The target is mycothiol acetyltransferase from Pseudomonadota, or possibly one domain of it. The site combines the edge of its N-terminal β-strand with a neighbouring helix and the loop leading into that helix.

Target sequence: MTLHVLPVDYQNPTHRQALVMLLDAYAQDPMGGGEPLAQDVKARLCDDLAARTDAASFIAWLDKAPVGLVNCIEGYSTFKARPLMNIHDIAVLPGHRGTGVGQALLAAAEQHAKSRGCCKLTLEVLTGNSRALKSYLGFGFEPYALDPAAGQASFMQKWL

Starting minibinder, 76 residues: MNFVVRIIFDDGDEIIFAFPDKEEMKEFFRSIKEIIKKYGQVLKFGGKYYLAEADEDSENRIYAREIDEEEAKELI

Predicted structure:
Amino acid sequence: MTLHVLPVDYQNPTHRQALVMLLDAYAQDPMGGGEPLAQDVKARLCDDLAARTDAASFIAWLDKAPVGLVNCIEGYSTFKARPLMNIHDIAVLPGHRGTGVGQALLAAAEQHAKSRGCCKLTLEVLTGNSRALKSYLGFGFEPYALDPAAGQASFMQKWL
Amino acid sequence: MNFVVRIIFDDGDEIIFAFPDKEEMKEFFRSIKEIIKKYGQVLKFGGKYYLAEADEDSENRIYAREIDEEEAKELI
Repeated sequence: MTLHVLPVDYQNPTHRQALVMLLDAYAQDPMGGGEPLAQDVKARLCDDLAARTDAASFIAWLDKAPVGLVNCIEGYSTFKARPLMNIHDIAVLPGHRGTGVGQALLAAAEQHAKSRGCCKLTLEVLTGNSRALKSYLGFGFEPYALDPAAGQASFMQKWL
Repeated sequence: MNFVVRIIFDDGDEIIFAFPDKEEMKEFFRSIKEIIKKYGQVLKFGGKYYLAEADEDSENRIYAREIDEEEAKELI
């Protein structure tokens, strides 16, 4: 079997269908929220991503089947005065987890970040998602903290 | 033209990474080769473990041979 890790062309119909399918599968996973994507999201997502200058995605294709996705959004590190690359989503279909697909997607995302001049990768992971956390630690991620005495950073949101 | 790096496993399986340009492909390939030379690279694919080996003659290919889980744990 051959795994192809390819950049997504947001204008390619096959890539668009695979991206939406993979993200929707992840959204329905308990660790992704447990609910399908809204229909208007499915309809507009790839056009919206294509219009950005700071978005990139990769799909892992096992032979001809899409089995994994990573969505990257470029940010900025003010302390380093350099861009950073946030891995906004990384999802592997359940039957393909623990087989190296996620690591291959992370490797592609990392190289893309290097080509953009990024100083780091960032991601969010639920502390209850022990499989993903172990995978990220093994890839070289570490928990974010400025000063251990001040505690660890929390990721917080407010709906508008 | 495709700018690709191939990881070729001795059981006939492959991982193929594609890049938008030659510079990204070369950076990726160089980075992997340096890691292999310094540390040996254990790869997991399809539920198996492999050891990647540097090949000074290749411009975009990395070869990997299957190893058992016990050997992989000793190398990680």

All structures and binding outcomes here come from prediction rather than measurement.

In the starting model, the binder's second strand pairs with the target's strand, its Glu14, Ile16 and Ala18 making backbone hydrogen bonds along target Met1, Leu3 and Val5. Binder Ile15 rests on target Leu3, and binder Phe17 on target Val5, Ala104 and Ala107. The binder's first helix brings Glu24, Glu27 and Phe28 against the target helix. Each design is made from, and compared with, the best so far, called the reference.

## Design 1: Ile15→Val/Glu24→Asp

Built from the starting sequence, the Ile15→Val/Glu24→Asp variant is predicted to be much the weaker binder. Val15 still meets target Leu3, but the shorter Asp24 loses the hydrogen bond to target Ser115 and only grazes the helix. Binder Glu27 also loses its hydrogen bond to target Gln111, and binder Phe45 its contact with target Met1. Either shortening could be responsible, and neither is kept.

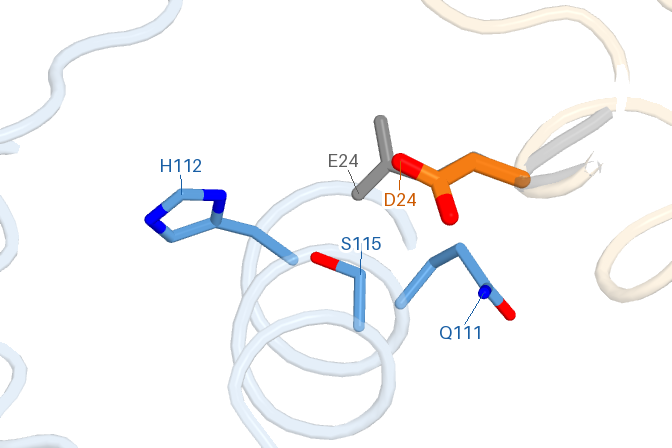
Glu24→Asp, with the old side chain in gray, the new in orange, and target Gln111, His112 and Ser115 in blue. Throughout, dashed lines are the polar contacts of just the one model drawn; the text follows the consensus of the predictions, so the two can differ.

## Design 2: Ile35→Arg

With Ile35→Arg, the modelled complex seems more tightly bound. Position 35 lies in the binder's first helix, where neither residue makes lasting contact with the target, so the contacts do not explain the gain. This design becomes the reference.

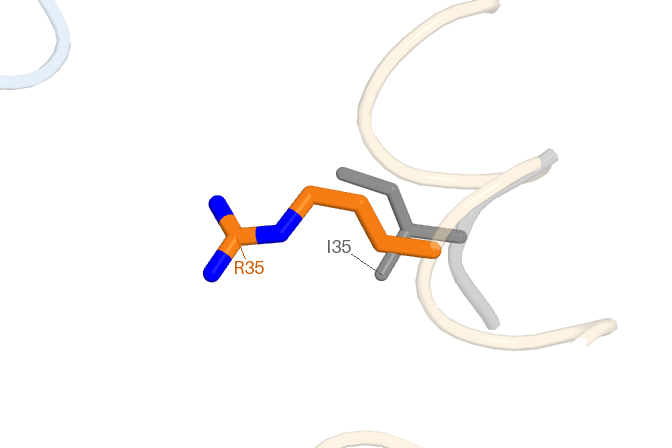
Ile35→Arg, with no target residue near enough to be drawn.

## Design 3: Met1→Pro

The predicted outcome for binder Met1→Pro, compared with the new reference, is a wash. Proline brushes target Leu6, whereas methionine has no steady partner, and binder Glu14 loses a contact with target Thr2. These peripheral changes appear to matter little, and methionine stays.

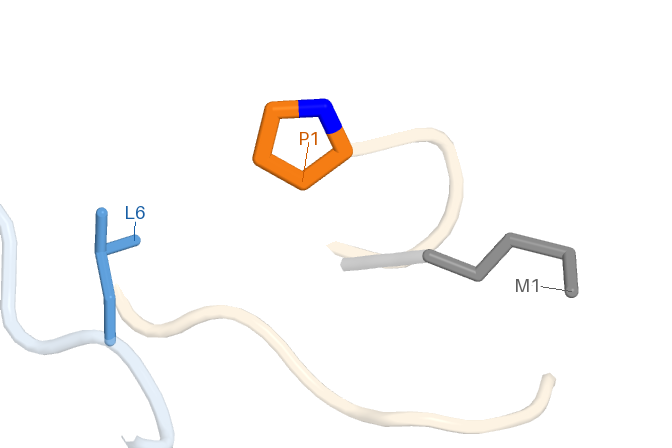
Met1→Pro near target Leu6, with the old binder laid onto the new pose.

## Design 4: Glu27→Ala

In prediction, Glu27→Ala amounts to a neutral change. The glutamate, on the binder's first helix, lies against target Gln111 and hydrogen-bonds to it, while alanine hardly reaches it. An exposed hydrogen bond competes with water and may be worth little, or alanine's preference for helices may offset its loss. The mutation is not adopted.

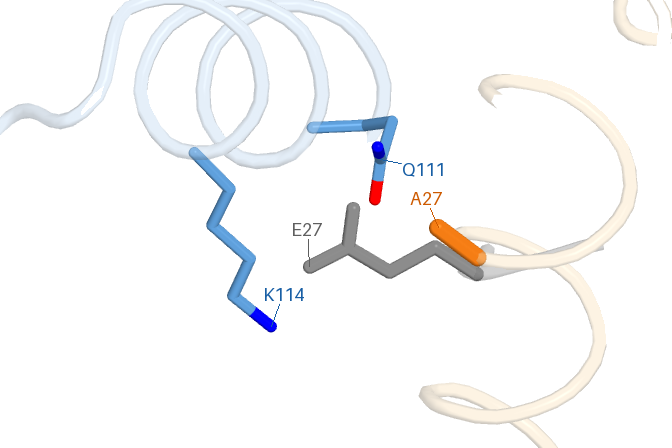
Glu27→Ala beside target Gln111 and Lys114.

## Design 5: Phe17→Tyr

The Phe17→Tyr variant is predicted to bind neither more strongly nor more weakly than the reference. Tyrosine spans the same target residues, Val5 on the strand and Ala104 and Ala107 on the helix. The site seems to accommodate the added hydroxyl without rewarding it, and phenylalanine remains.

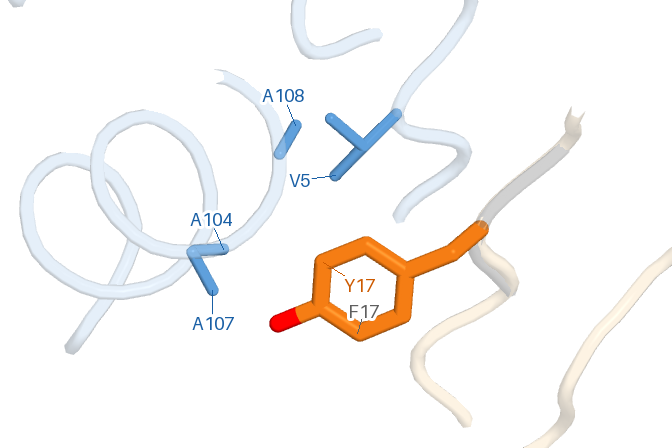
Phe17→Tyr among target Val5, Ala104, Ala107 and Ala108.

## Design 6: Glu14→Met

With Glu14→Met, the computed complex seems just as tightly bound. Contact with target Thr2 disappears, but the backbone hydrogen bonds to target Met1 and Leu3 persist. This strand position probably contributes mainly through its backbone, with little need for a charge. The reference is unchanged.

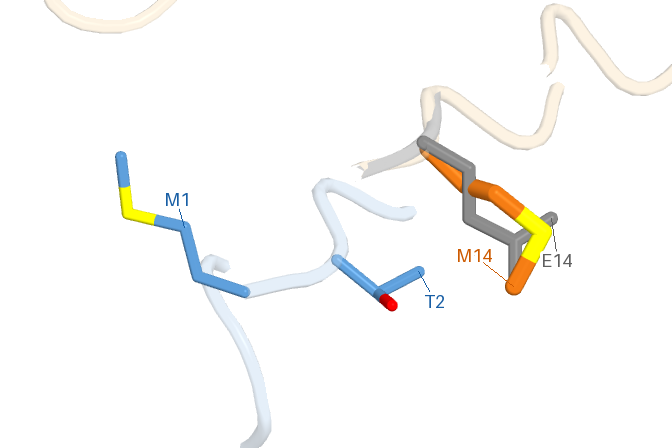
Glu14→Met beside target Met1 and Thr2.

## Design 7: Glu27→Tyr

Against the reference, the predicted result of Glu27→Tyr is a loss. Tyrosine gives up the hydrogen bond and packing with target Gln111 and lies against target Lys114 instead. Since alanine sheds the same bond without penalty, the likelier cause is a bulky ring that sits poorly between the helices. The mutation is discarded.

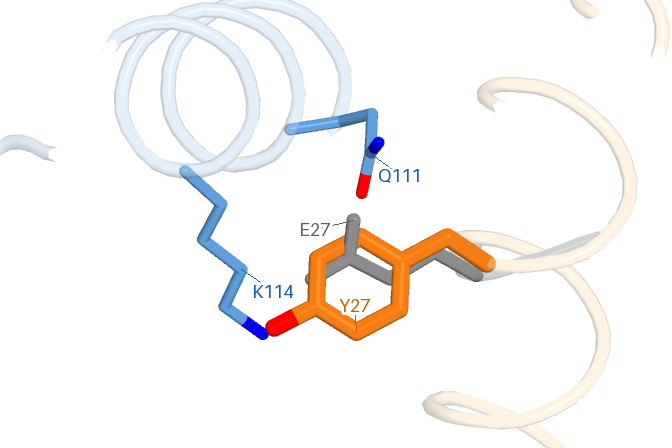
Glu27→Tyr with target Gln111 and Lys114.

## Design 8: Glu24→Leu

Glu24→Leu is a setback for predicted binding. Leucine still reaches from the binder helix to target Ser115, but its hydrocarbon side chain cannot accept a hydrogen bond. Together with the design containing Asp24, which also lacks this bond, the result suggests a need for both polarity and reach. Glutamate is retained.

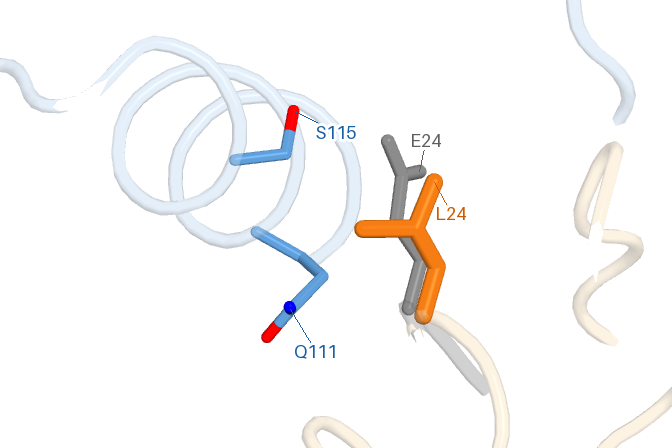
Glu24→Leu facing target Gln111 and Ser115.

## Design 9: Glu14→Gln/Phe17→Tyr

Made from the reference, the Glu14→Gln/Phe17→Tyr variant is expected to be neither the stronger nor the weaker binder. Gln14 keeps the backbone pairing with target Met1 and Leu3 while losing contact with Thr2, and Tyr17 covers target Val5, Ala104 and Ala107 as phenylalanine does. This agrees with the earlier single mutations at these positions, and neither change is carried forward.

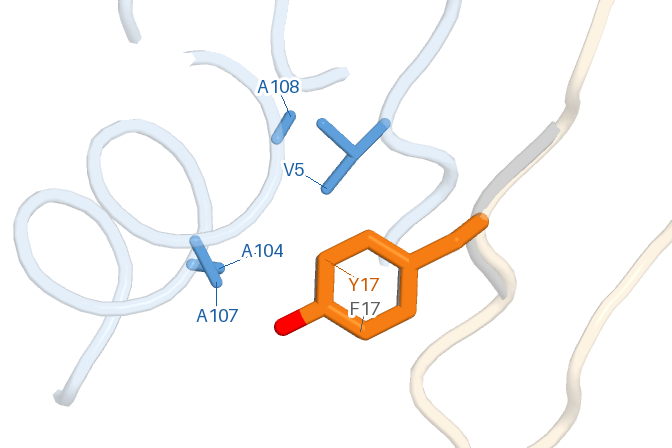
Phe17→Tyr in the double mutant, with target Val5, Ala104, Ala107 and Ala108.

## Design 10: Ile15→Ala

With Ile15→Ala, the predicted complex seems far more loosely bound. Isoleucine projects from the pairing strand onto target Leu3, whereas the alanine variant cannot be placed on the target with confidence. Alanine offers less nonpolar surface and favors β-structure less, and either could undermine the pairing. Isoleucine stays.

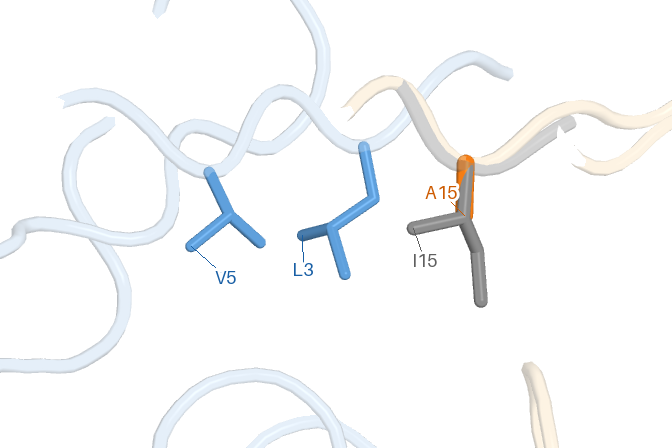
Ile15→Ala near target Leu3 and Val5.

## Design 11: Ile15→Met

The computed binding outcome for Ile15→Met, relative to the reference, is a loss. Methionine keeps the contact with target Leu3 and extends to Ala104, but binder Phe17 no longer rests on target Ala107. The longer, more flexible chain may disturb its aromatic neighbour, and it is not kept.

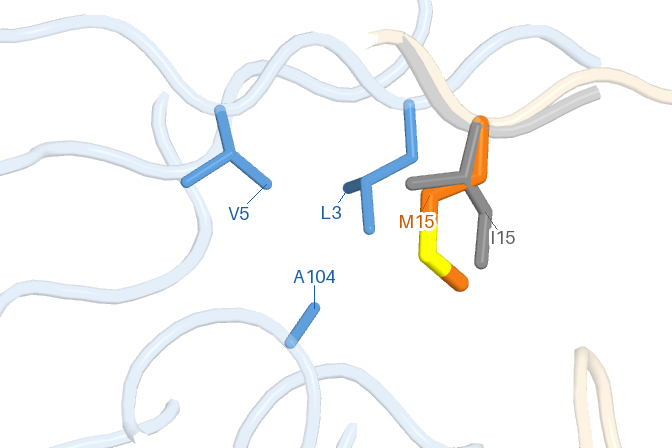
Ile15→Met with target Leu3, Val5 and Ala104.

## Design 12: Ile16→Val

For predicted binding, Ile16→Val is a neutral change. Valine preserves the backbone hydrogen bonds to target Leu3 and Val5 and the contact with His4, losing only the contact with Thr2. Both side chains are β-branched and well suited to a strand, which may matter more than the extra carbon. The reference stands.

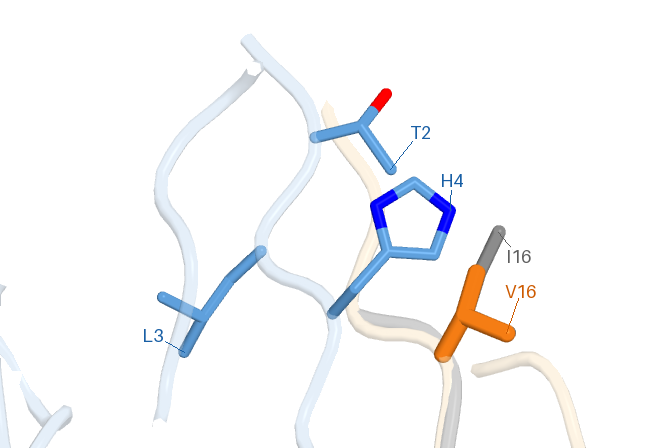
Ile16→Val alongside target Thr2, Leu3 and His4.

## Design 13: Phe17→Leu

The Phe17→Leu variant is predicted to be a far weaker binder than the reference. Phenylalanine bridges target Val5, Ala104 and Ala107, but with leucine no reliable binding arrangement emerges. Given that tyrosine is tolerated, the size and flat shape of a ring appear to matter beyond hydrophobicity alone. Leucine is rejected.

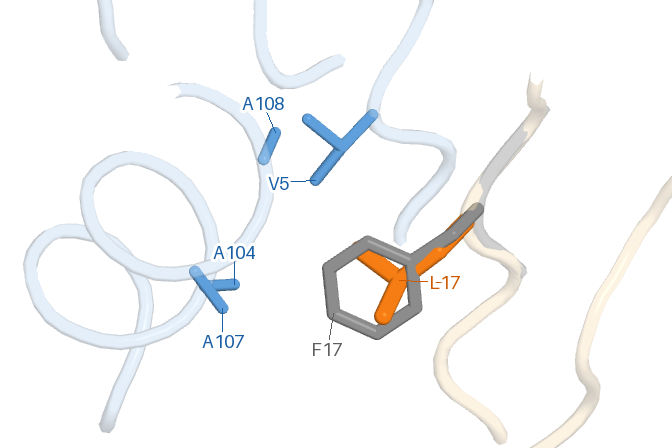
Phe17→Leu with target Val5, Ala104, Ala107 and Ala108.

## Design 14: Phe17→Ile

With Phe17→Ile, the modelled complex seems much more loosely bound. Isoleucine holds on to target Val5 but loses Ala104 and Ala107. Although it suits a strand, it is apparently too short to reach the helix surface, where the small alanines leave room for a large partner. Phenylalanine is kept.

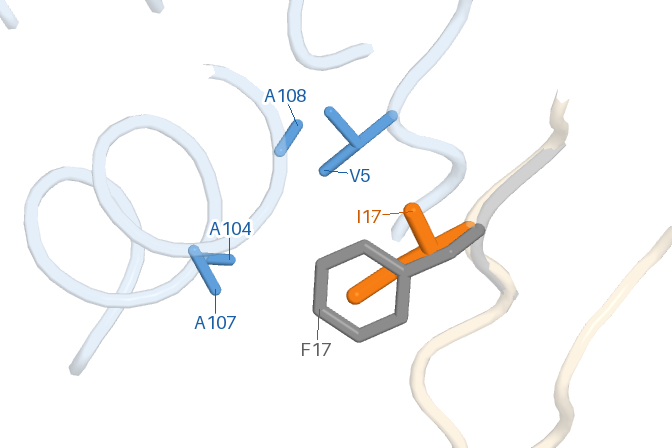
Phe17→Ile with target Val5, Ala104, Ala107 and Ala108.

## Design 15: Ile15→Trp

Set against the reference, Ile15→Trp gives a loss in predicted binding. Tryptophan retains target Leu3 and adds contacts with Gly100 and Ala104. As with methionine, touching more of the target brings no benefit, perhaps because the space suits a compact, branched residue. The mutation is dropped.

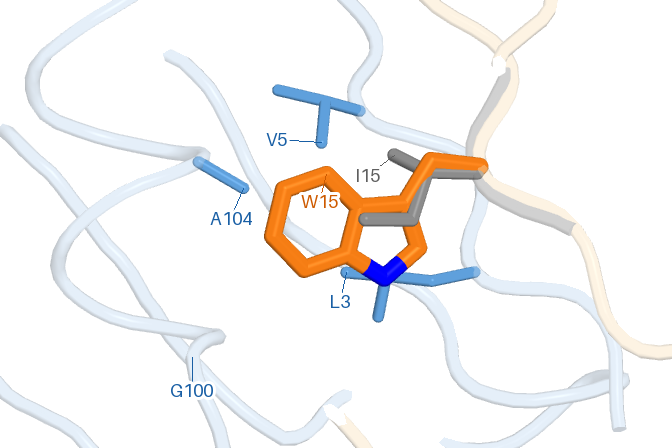
Ile15→Trp among target Leu3, Val5, Gly100 and Ala104.

## Design 16: Glu14→Gly

The prediction for Glu14→Gly is a setback. Glycine maintains the backbone hydrogen bonds to target Met1 and Leu3 and loses the contact with Thr2. Methionine and glutamine do the same at no cost, so the contacts do not explain the difference. Glycine's flexibility may destabilize the pairing strand, and it is not adopted.

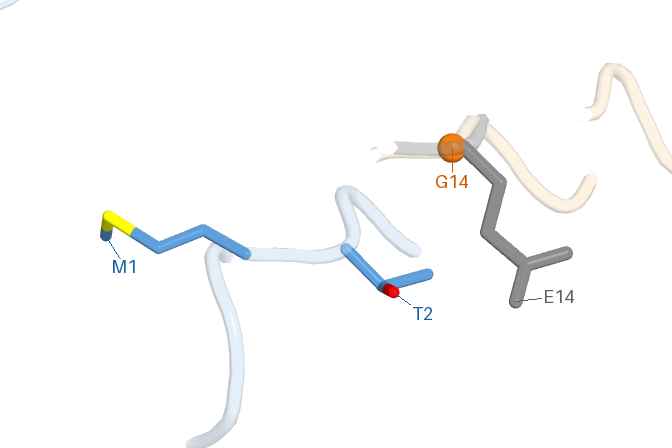
Glu14→Gly beside target Met1 and Thr2.

## Design 17: Phe17→Tyr/Glu27→Ala

Derived from the reference, the Phe17→Tyr/Glu27→Ala variant is predicted to bind about equally well. Tyr17 adds target Ala108 to the ring's existing contacts, while Ala27 loses the hydrogen bond to target Gln111 and only skims that residue. The individually neutral mutations remain neutral together, and the reference is retained.

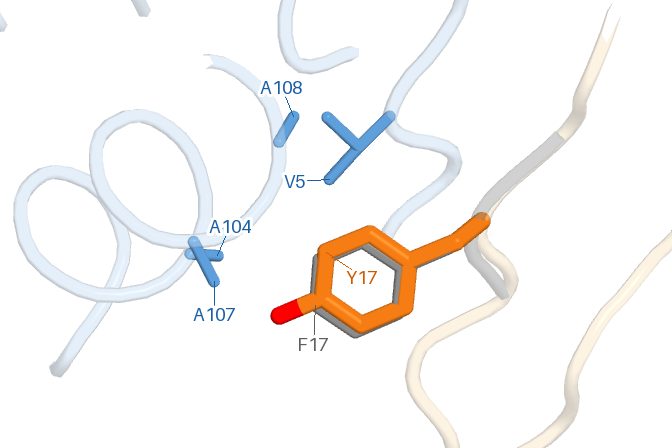
Phe17→Tyr in this double mutant, with target Val5, Ala104, Ala107 and Ala108.

## Design 18: Glu27→Asp/Phe28→Met

With Glu27→Asp/Phe28→Met, the computed complex seems more loosely bound. Asp27 loses the hydrogen bond and most of the contact with target Gln111. Met28 lies against target Ala107 and Gln111, as phenylalanine does, and adds a backbone hydrogen bond with Gln111. Loss of the ring or aspartate's poor helix propensity could be responsible, but neither mutation is tested alone. Both are set aside.

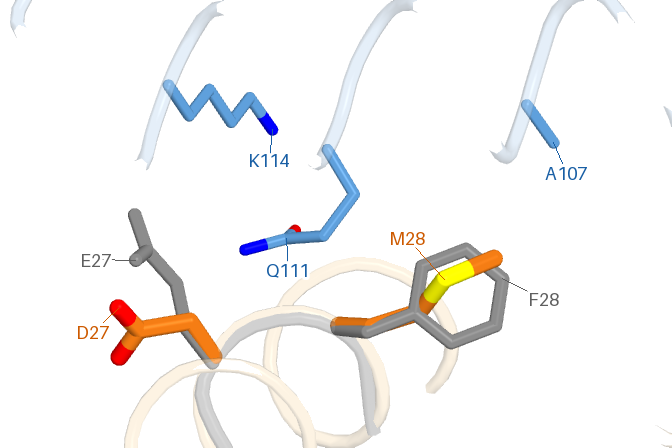
Glu27→Asp/Phe28→Met facing target Ala107, Gln111 and Lys114.

## Design 19: Ala18→Gly/Arg61→Thr

The predicted outcome for Ala18→Gly/Arg61→Thr, compared with the reference, is a gain. Gly18 keeps alanine's backbone hydrogen bonding with target Val5, and position 61, in the binder's fifth strand, has no persistent target contact before or after. The contacts do not account for the gain, and neither mutation can be credited separately. Both are carried forward.

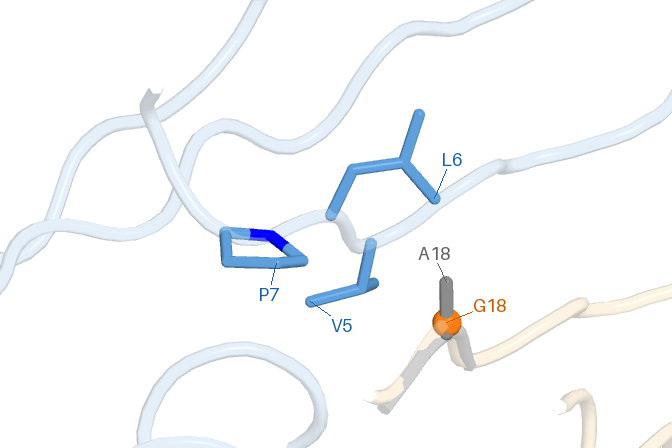
Ala18→Gly beside target Val5, Leu6 and Pro7.

## The resulting binder

The best design carries Ala18→Gly/Ile35→Arg/Arg61→Thr and is predicted to bind far better than the starting sequence, with a confidently modelled interface.

Its sequence: MNFVVRIIFDDGDEIIFGFPDKEEMKEFFRSIKERIKKYGQVLKFGGKYYLAEADEDSENTIYAREIDEEEAKELI

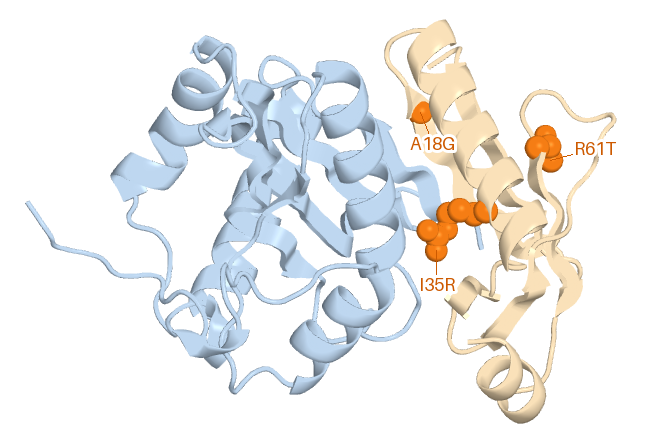
The whole final complex, with the target in pale blue, the binder in pale orange, and side chains that differ from the start as orange spheres.

The predictions favor a binder that pairs a strand with target Met1, Leu3 and Val5 through the backbone of positions 14, 16 and 18. The side chains between these are the most demanding. Position 15 does best with isoleucine against target Leu3, and position 17 needs an aromatic ring, phenylalanine or tyrosine, to join target Val5 to Ala104 and Ala107. On the binder helix, a glutamate at 24 that can hydrogen-bond to target Ser115 is preferred, and Phe28 is worth retaining, though the evidence for it is less direct. Binder Asp13, Phe19 and Lys44 to Gly46 also meet the target, but their preferences are untested.

The models tolerate proline at binder position 1, methionine or glutamine at 14, valine at 16 and alanine at 27. They disfavor alanine at 15 and leucine or isoleucine at 17 most sharply, followed by methionine or tryptophan at 15, glycine at 14, leucine at 24 and tyrosine at 27. The predicted gains come from mutations that make no new target contacts of their own, so the favored course is to preserve the central contacts and explore the surrounding fold.